Editing a nanobody against a DUF6894 domain protein

The target is a DUF6894 domain-containing protein from Sphingomonadaceae: MTRYHLNLFNDTDILDEEGQDFPNIAAAVAEAVRSARDIIAEHVLTGRTIHLQHRMEVTDPEGRLLSTVRFGDVVRFEQ

The starting binder is a nanobody, numbered sequentially along its chain: EVQLVESGGGVVQPGGSLRLSCVASRIVPRLLIVAWYRQTPGNQRDWLATIVTRFIRKYADSVKGRFTVSRDNAKNTVYLQMNSLRPEDTALYYCRDDINGYWGQGTLVTVSS

Predicted structure:
């Protein structure tokens, strides 16, 4: 288990101070994707604007950027 | 229609503990991004803590180590556990749903020596 921080960059940037233990980076990224989709789904359910430019960043405990999950990359839209 | 209700406020001695609750009505399907604030008369609301989804949490320096935010998704409820309370923690405490912009009505916490 390794500690990762899942930071939300929206209008009020929320840095994950405590972090969470995951087996590996792929598991941490999967949770970031799940969180982004949860937020998008709630915006859909409540009729709020979906901000595809918002993102989550996965870092190590020293703050090194390991992965970026853009909201626009976790859902697909068809014209 | 009332979207959020805070509860759990009351009168407590210094060093005591209280647990505040923020409960969403059915028109708020899930509390995903919730912030706690407090306000004293004549002042702006001060941000205290935010919880995002399952476990992403951030705290103001003034409450770090004493306050803990958590959630119970089965009850659509977010909590603020307040320990080691001080007289300066006396305030009206609010929760806010940051996705929808809803505020609760507030719950009063009084810490008196």
């Amino acid at each position: 288990m390794t500690r990762y921080h899942l930071n939300l960059f929206n209008d009020t940037d929320i840095l994950d101070e405590e972090g969470q233990d995951f087996p590996n980076i792929a598991a941490a990224v999967a949770e970031a994707v799940r969180s982004a989709r949860d937020i998008i789904a709630e915006h859909v359910l409540t009729g709020r604007t979906i901000h595809l430019q918002h993102r989550m960043e996965v870092t190590d405990p020293e703050g090194r950027l390991l992965s970026t999950v853009r909201f626009g990359d976790v859902v697909r839209f068809e014209q | 229609e009332v979207q959020l209700v805070e509860s759990g406020g009351g009168v407590v001695q210094p060093g005591g503990s209280l647990r505040l609750s923020c409960v969403a009505s059915r028109i708020v399907p899930r509390l995903l991004i919730v912030a706690w604030y407090r306000q004293t008369p004549g002042n702006q609301r001060d941000w205290l803590a935010t919880i995002v989804t399952r476990f992403i949490r951030k705290y103001a320096d003034s409450v770090k180590g004493r306050f803990t935010v958590s959630r119970d998704n089965a009850k659509n409820t977010v909590y603020l556990q307040m320990n080691s309370l001080r007289p300066e923690d006396t305030a009206l405490y609010y929760c806010r749903d940051d996705i929808n912009g809803y505020w609760g009505q507030g719950t009063l916490v009084t810490v008196s020596s």

Every structure and outcome here comes from computational prediction, and none has been measured.

1. Does L32Y tend to improve or spoil binding to the target? Prediction: it tends to spoil it. In the binder's CDR1, tyrosine rests against the same target helix residues as leucine, D38 and E42. Nearby, though, binder R30 loses its salt bridge and hydrogen bond to target D38. The larger ring may crowd its neighbor, a cost that new hydrogen bonds elsewhere apparently fail to repay.

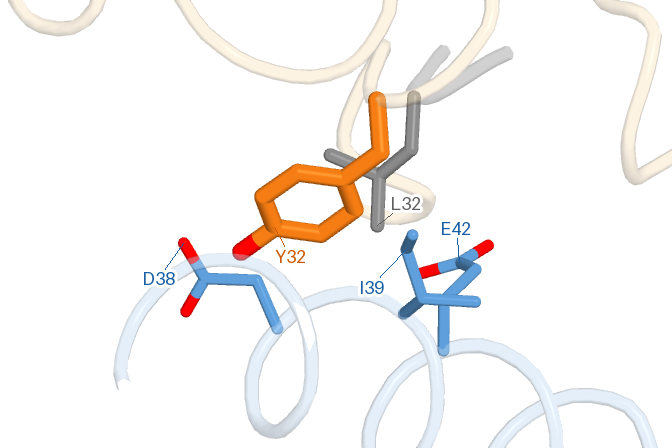
L32Y beside target D38, I39 and E42, with the old side chain in gray, the new one in orange and target residues in blue. Throughout, dashed lines are the polar contacts of just the one model drawn; the discussion ignores those that don't recur across predictions.

2. In what direction, if any, would I56Y+D98K+Y102F move binding? Prediction: sharply downward. In the parent, I56 in CDR2 lies against target L6 and D16. In CDR3, D98 has no lasting contact and Y102 hydrogen-bonds to target R48. The variant cannot be placed reliably on the target, so extra bulk at 56, reversed charge at 98 and the missing hydroxyl at 102 all remain suspects.

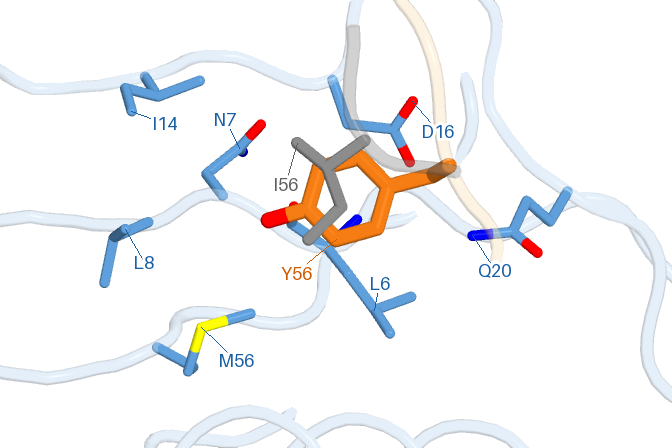
I56Y with target L6, L8, I14 and D16.

3. Is I33Y+I56R expected to strengthen or weaken binding? Prediction: it weakens it greatly. The parent's I33, in CDR1, makes a hydrophobic contact with target I39, while I56 meets target L6 and D16. Both replacements are much larger and may not fit, but no trustworthy bound structure emerges to show which is at fault.

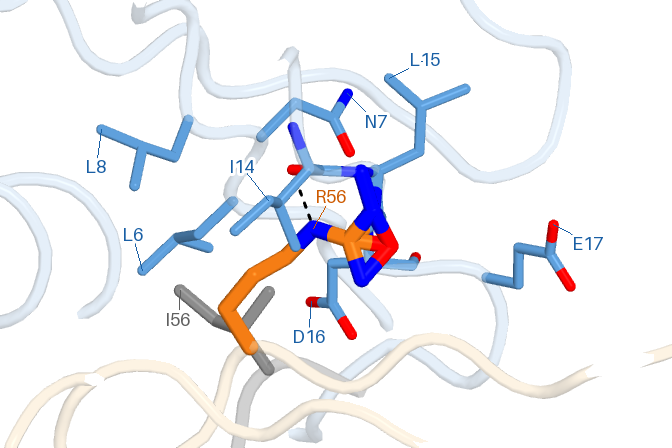
I56R with target L6, I14 and D16.

4. What happens to binding with P29S+F55Y+K58S? Prediction: binding increases, and this variant becomes the parent. In CDR2, K58 only leaned against target E17, whereas S58 hydrogen-bonds to E17 and the backbone of target L15. A short hydroxyl side chain seems well suited to this loop. Y55 keeps phenylalanine's contacts with target Q20 and E31, and in CDR1, S29 trades proline's contacts with target E42, L45 and T46 for a light touch on E42. S58 is a plausible source of the gain, but no edit is isolated.

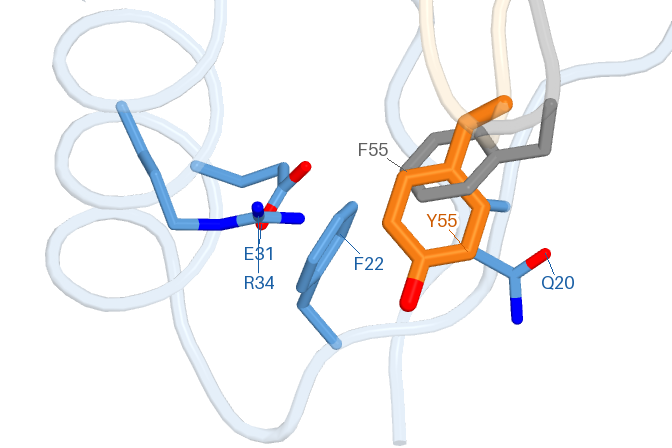
F55Y with target Q20, F22, E31 and R34.

5. Which way does affinity move with V28P+I33V+N100D? Prediction: steeply downward. In CDR3, N100 hydrogen-bonded to target T46 and R48, and D100 exchanges that network for a salt bridge to R48. In CDR1, V33 no longer reaches target I39 and only grazes I14, while P28 loses valine's faint contacts with target E42 and T46. The new charge pair seems a poor trade for the combined losses.

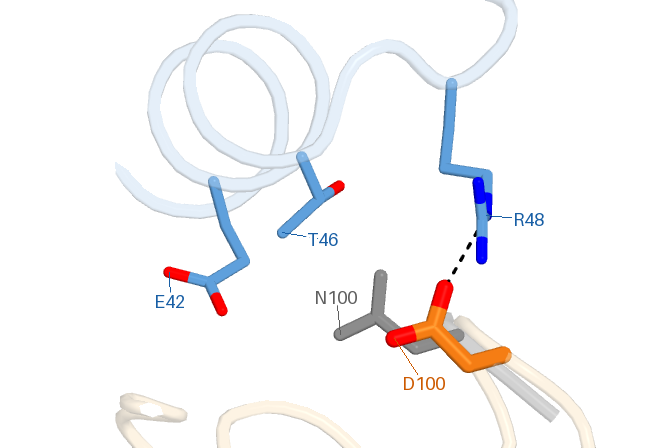
N100D with target E42, T46 and R48.

6. With R54E+S58Y+Y59N, does the binder become less sticky toward the target? Prediction: yes, much less sticky. Glutamate at CDR2 position 54 would remove a like-charge pairing with target R34, but could create another with target E31. The other edits replace S58 and Y59, which hydrogen-bond along the target loop at L15, E17 and E18. With no dependable model of the complex, these costs cannot be separated.

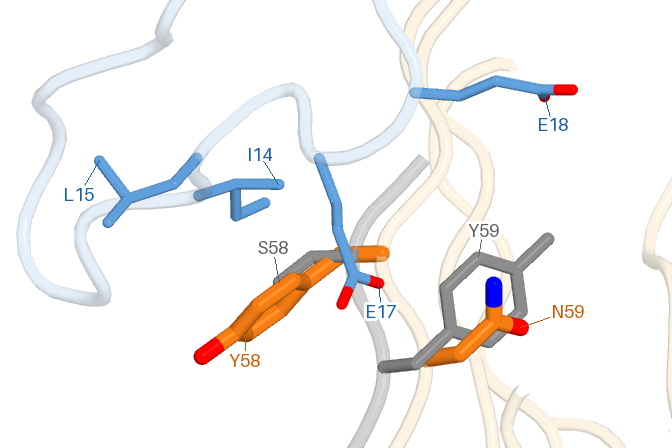
S58Y+Y59N with target I14, L15, E17 and E18.

7. Does R30E tend to help or hurt binding? Prediction: it tends to hurt. Binder R30 forms salt bridges with target D38 and E42 and hydrogen-bonds to the D38 backbone. Glutamate merely brushes E42. This acidic face of the helix likely rewards a positive side chain and repels a negative one.

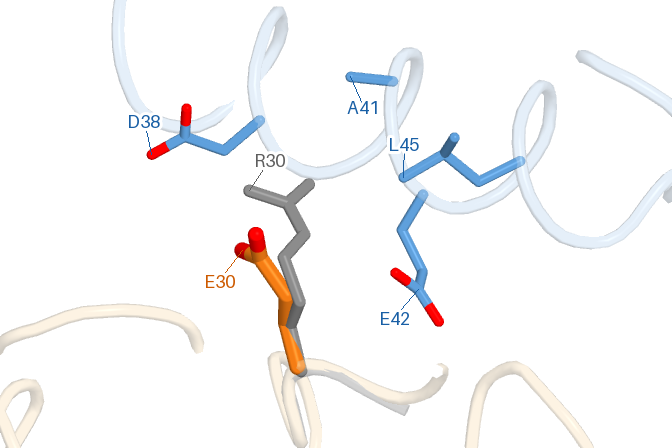
R30E with target D38, A41, E42 and L45.

8. Where, if anywhere, would S29I+I99S take binding? Prediction: a long way down. I99, in CDR3, nestles against target E42 and H43. Serine gives up that packing and makes a backbone hydrogen bond to target R48, while binder N100 loses its hold on target T46. I29 finds no lasting partner. The shrunken side chain at 99 is the likelier cause, though the edits come together.

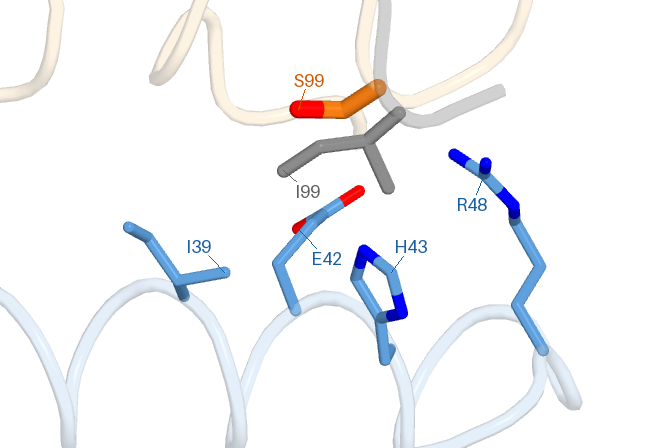
I99S with target I39, E42, H43 and R48.

9. Should Y55Q strengthen or weaken binding? Prediction: it strengthens it, and Q55 is carried forward. Tyrosine lay against target Q20 and E31, and glutamine keeps only Q20. Binder R57 and Y59 also lose some contact with target E18. The contacts do not explain the gain, but an aromatic ring appears unnecessary here.

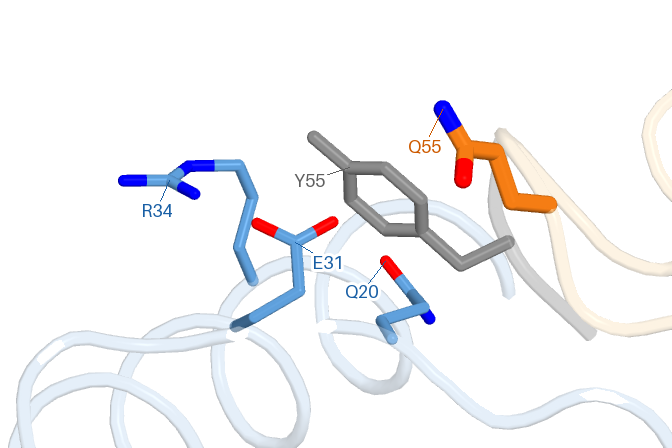
Y55Q with target Q20, E31 and R34.

10. Suppose we introduce R30E+I33T: what happens to binding? Prediction: it decreases sharply. E30 again forfeits the salt bridges to target D38 and E42, and the smaller, polar T33 loses target I39. Binder T50, I56 and I99 shed contacts too. R30E alone did less harm in an earlier parent, which suggests that I33's hydrophobic contact also matters.

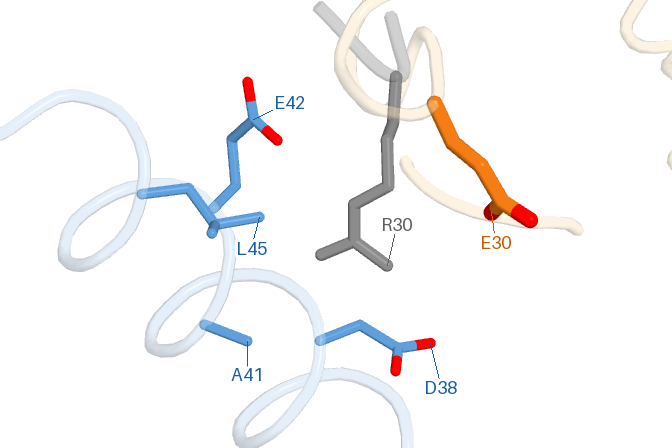
R30E with target D38, A41, E42 and L45.

11. Which direction does affinity take with L32V+I56T? Prediction: upward, making this the new parent. V32 retains leucine's contacts with target D38 and E42 and adds I39. I56 lay against target L6 and D16; T56 keeps D16, gains I14 and hydrogen-bonds to the backbone of L6, on a target strand. Both smaller side chains may let the binder settle closer, with threonine adding a polar anchor. Neither edit can claim the gain alone.

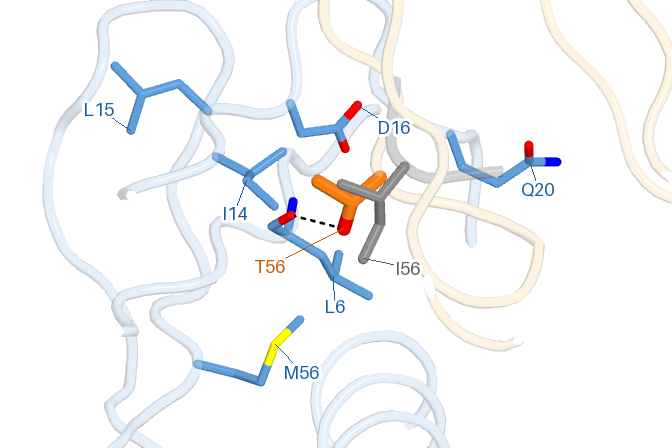
I56T with target L6, I14, D16 and Q20.

12. Does T56K make the binder less sticky? Prediction: yes, far less. Lysine still touches target D16 but forms no salt bridge, and threonine's L6 hydrogen bond and I14 contact disappear. Next door, binder R57 loses hydrogen bonds to target D16 and G19. Space seems tight here, consistent with the earlier variants carrying tyrosine or arginine at 56.

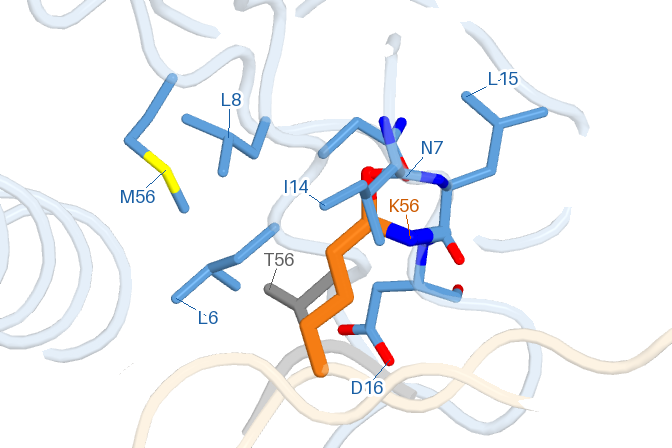
T56K with target L6, I14 and D16.

13. Is R54T likely to improve or spoil binding? Prediction: it spoils it. Binder R54 forms a salt bridge with target E31, despite sitting near the positive R34. Threonine touches target E31, R34 and S35 and makes hydrogen bonds to Q20 and S35. However, the salt bridge goes, binder T53 loses target S35, and binder V52 loses target L8. The new contacts seem to come at their neighbors' expense.

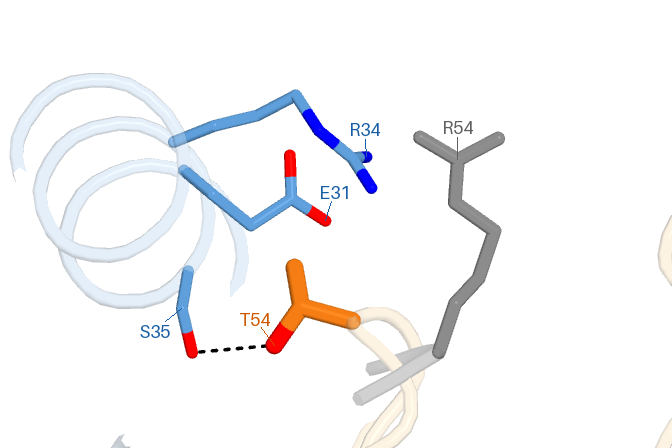
R54T with target E31, R34 and S35.

14. In what direction, if any, would I99T shift binding? Prediction: downward. In this parent, I99 touches target I39, E42 and H43. Threonine keeps E42 and H43 and gains a backbone hydrogen bond to target R48, but misses I39. As with serine, that bond appears unable to replace isoleucine's hydrophobic bulk.

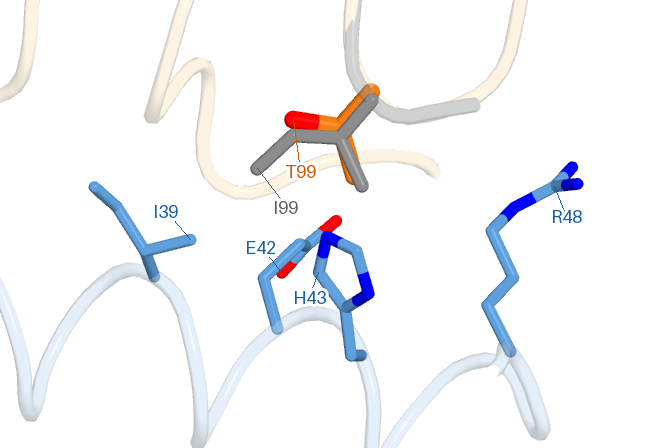
I99T with target I39, E42, H43 and R48.

15. Is R30Q+V32Y+R57K expected to strengthen or weaken binding? Prediction: it weakens it. Q30 makes only a backbone hydrogen bond to target E42, losing arginine's salt bridge there and its contacts with D38 and L45. Y32 loses target I39. In CDR2, K57 preserves the salt bridge to target E18 but drops the hydrogen bond to the G19 backbone. Earlier single edits at 30 and 32 make those positions the main suspects.

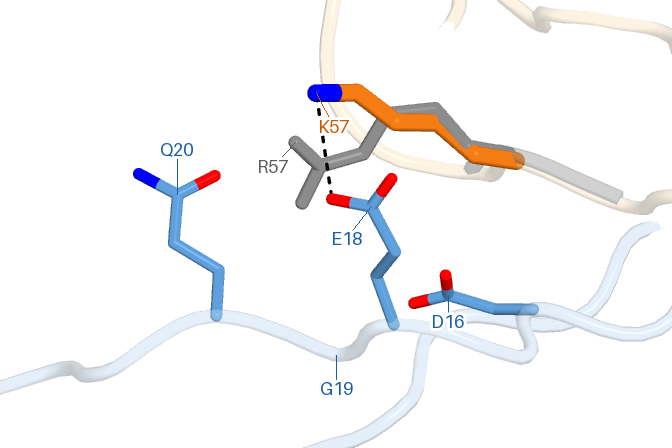
R57K with target D16, E18, G19 and Q20.

16. What happens to binding if we add Q55W+D97Y? Prediction: it falls a great deal. Q55 touches target L6 and E31 in this parent; tryptophan leaves L6, meets Q20 and hydrogen-bonds to E31. In CDR3, Y97 replaces a like-charge pairing with target E42 by a hydrogen bond. Yet binder R30 loses its E42 salt bridge and its bond to the D38 backbone. Y97 may displace it, though W55 could share the blame.

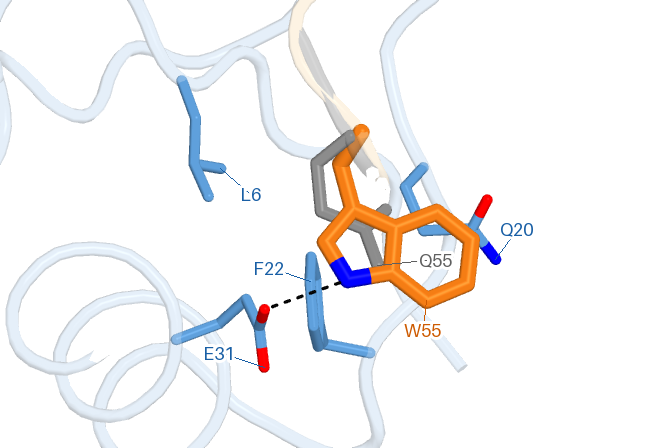
Q55W with target L6, Q20, F22 and E31.

17. Which way does affinity move with Q55H+R57K? Prediction: it stays about level, and the parent is kept. H55 gives up target L6 but hydrogen-bonds to Q20 and E31. K57 retains arginine's backbone bonds to target D16 and E17 and the E18 salt bridge, losing G19, while binder S58 loses its bond to target L15. Either both edits are tolerated or their effects cancel.

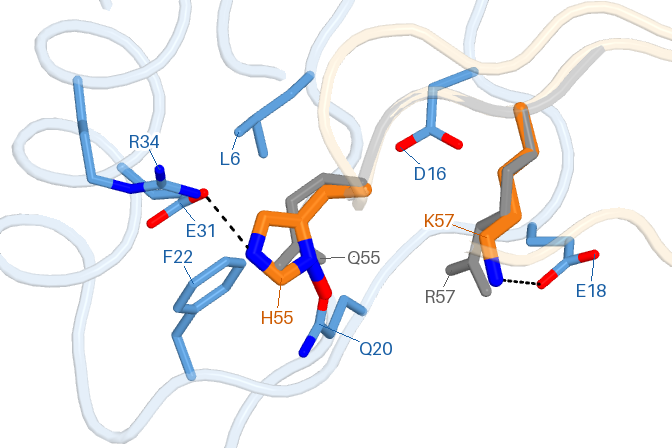
Q55H+R57K with target L6, D16, E18, Q20 and E31.

18. With R54K+Y59F, does the binder become less sticky? Prediction: yes, less sticky. Lysine keeps the positive charge but loses the salt bridge to target E31 and finds no stable partner. F59 keeps the backbone bond to target E17 and still lies against E18, but lacks the hydroxyl that hydrogen-bonded to E18. Either loss could account for the decline.

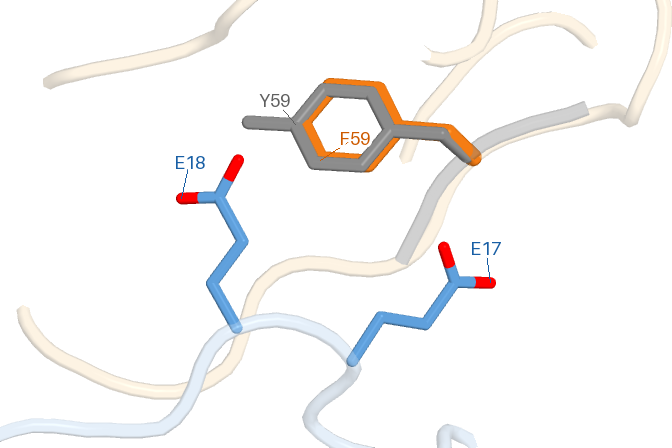
Y59F with target E17 and E18.

The best design overall is variant 11, which differs from the start by P29S+L32V+F55Q+I56T+K58S. Its interface is modelled with confidence, and it is predicted to bind far better than the starting nanobody.

Its sequence is: EVQLVESGGGVVQPGGSLRLSCVASRIVSRLVIVAWYRQTPGNQRDWLATIVTRQTRSYADSVKGRFTVSRDNAKNTVYLQMNSLRPEDTALYYCRDDINGYWGQGTLVTVSS

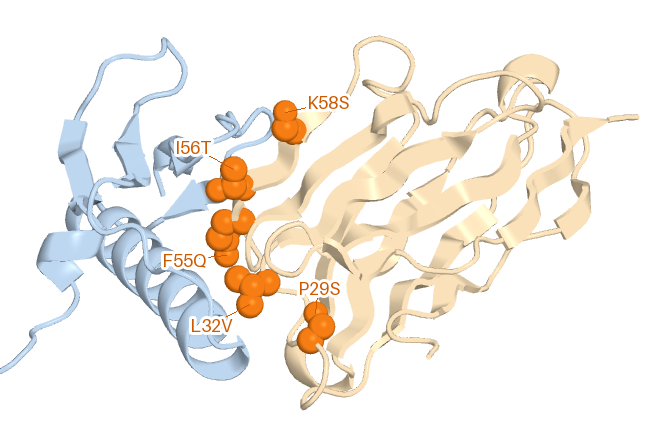
The final complex, with the target in pale blue, the binder in pale orange and the side chains that differ from the start as orange spheres.

So what does this target want? Along its helix, the predictions favor arginine at binder position 30 to pair with target E42, and branched hydrophobic side chains, V32, I33 and I99, around target I39. They also favor keeping binder N100 for its hydrogen bonds to target E42, T46 and R48, and binder R54 opposite target E31, with T53 bonded to target S35.

Along the target's strands and acidic loop, the favored design uses small hydroxyl side chains, T56 and S58, to reach the backbone at target L6 and L15. Binder T50 and V52 cover target I14, a positive residue at 57 pairs with target E18, and Y59 and framework K64 help hold the same loop. Position 55 does well with glutamine, and histidine may also serve.

The predictions disfavor a negative charge at 30, tyrosine at 32, long or bulky side chains at 56, and smaller polar ones at 99 and probably 33. They also warn against gaining a hydrogen bond at the cost of a neighbor's salt bridge or hydrophobic contact.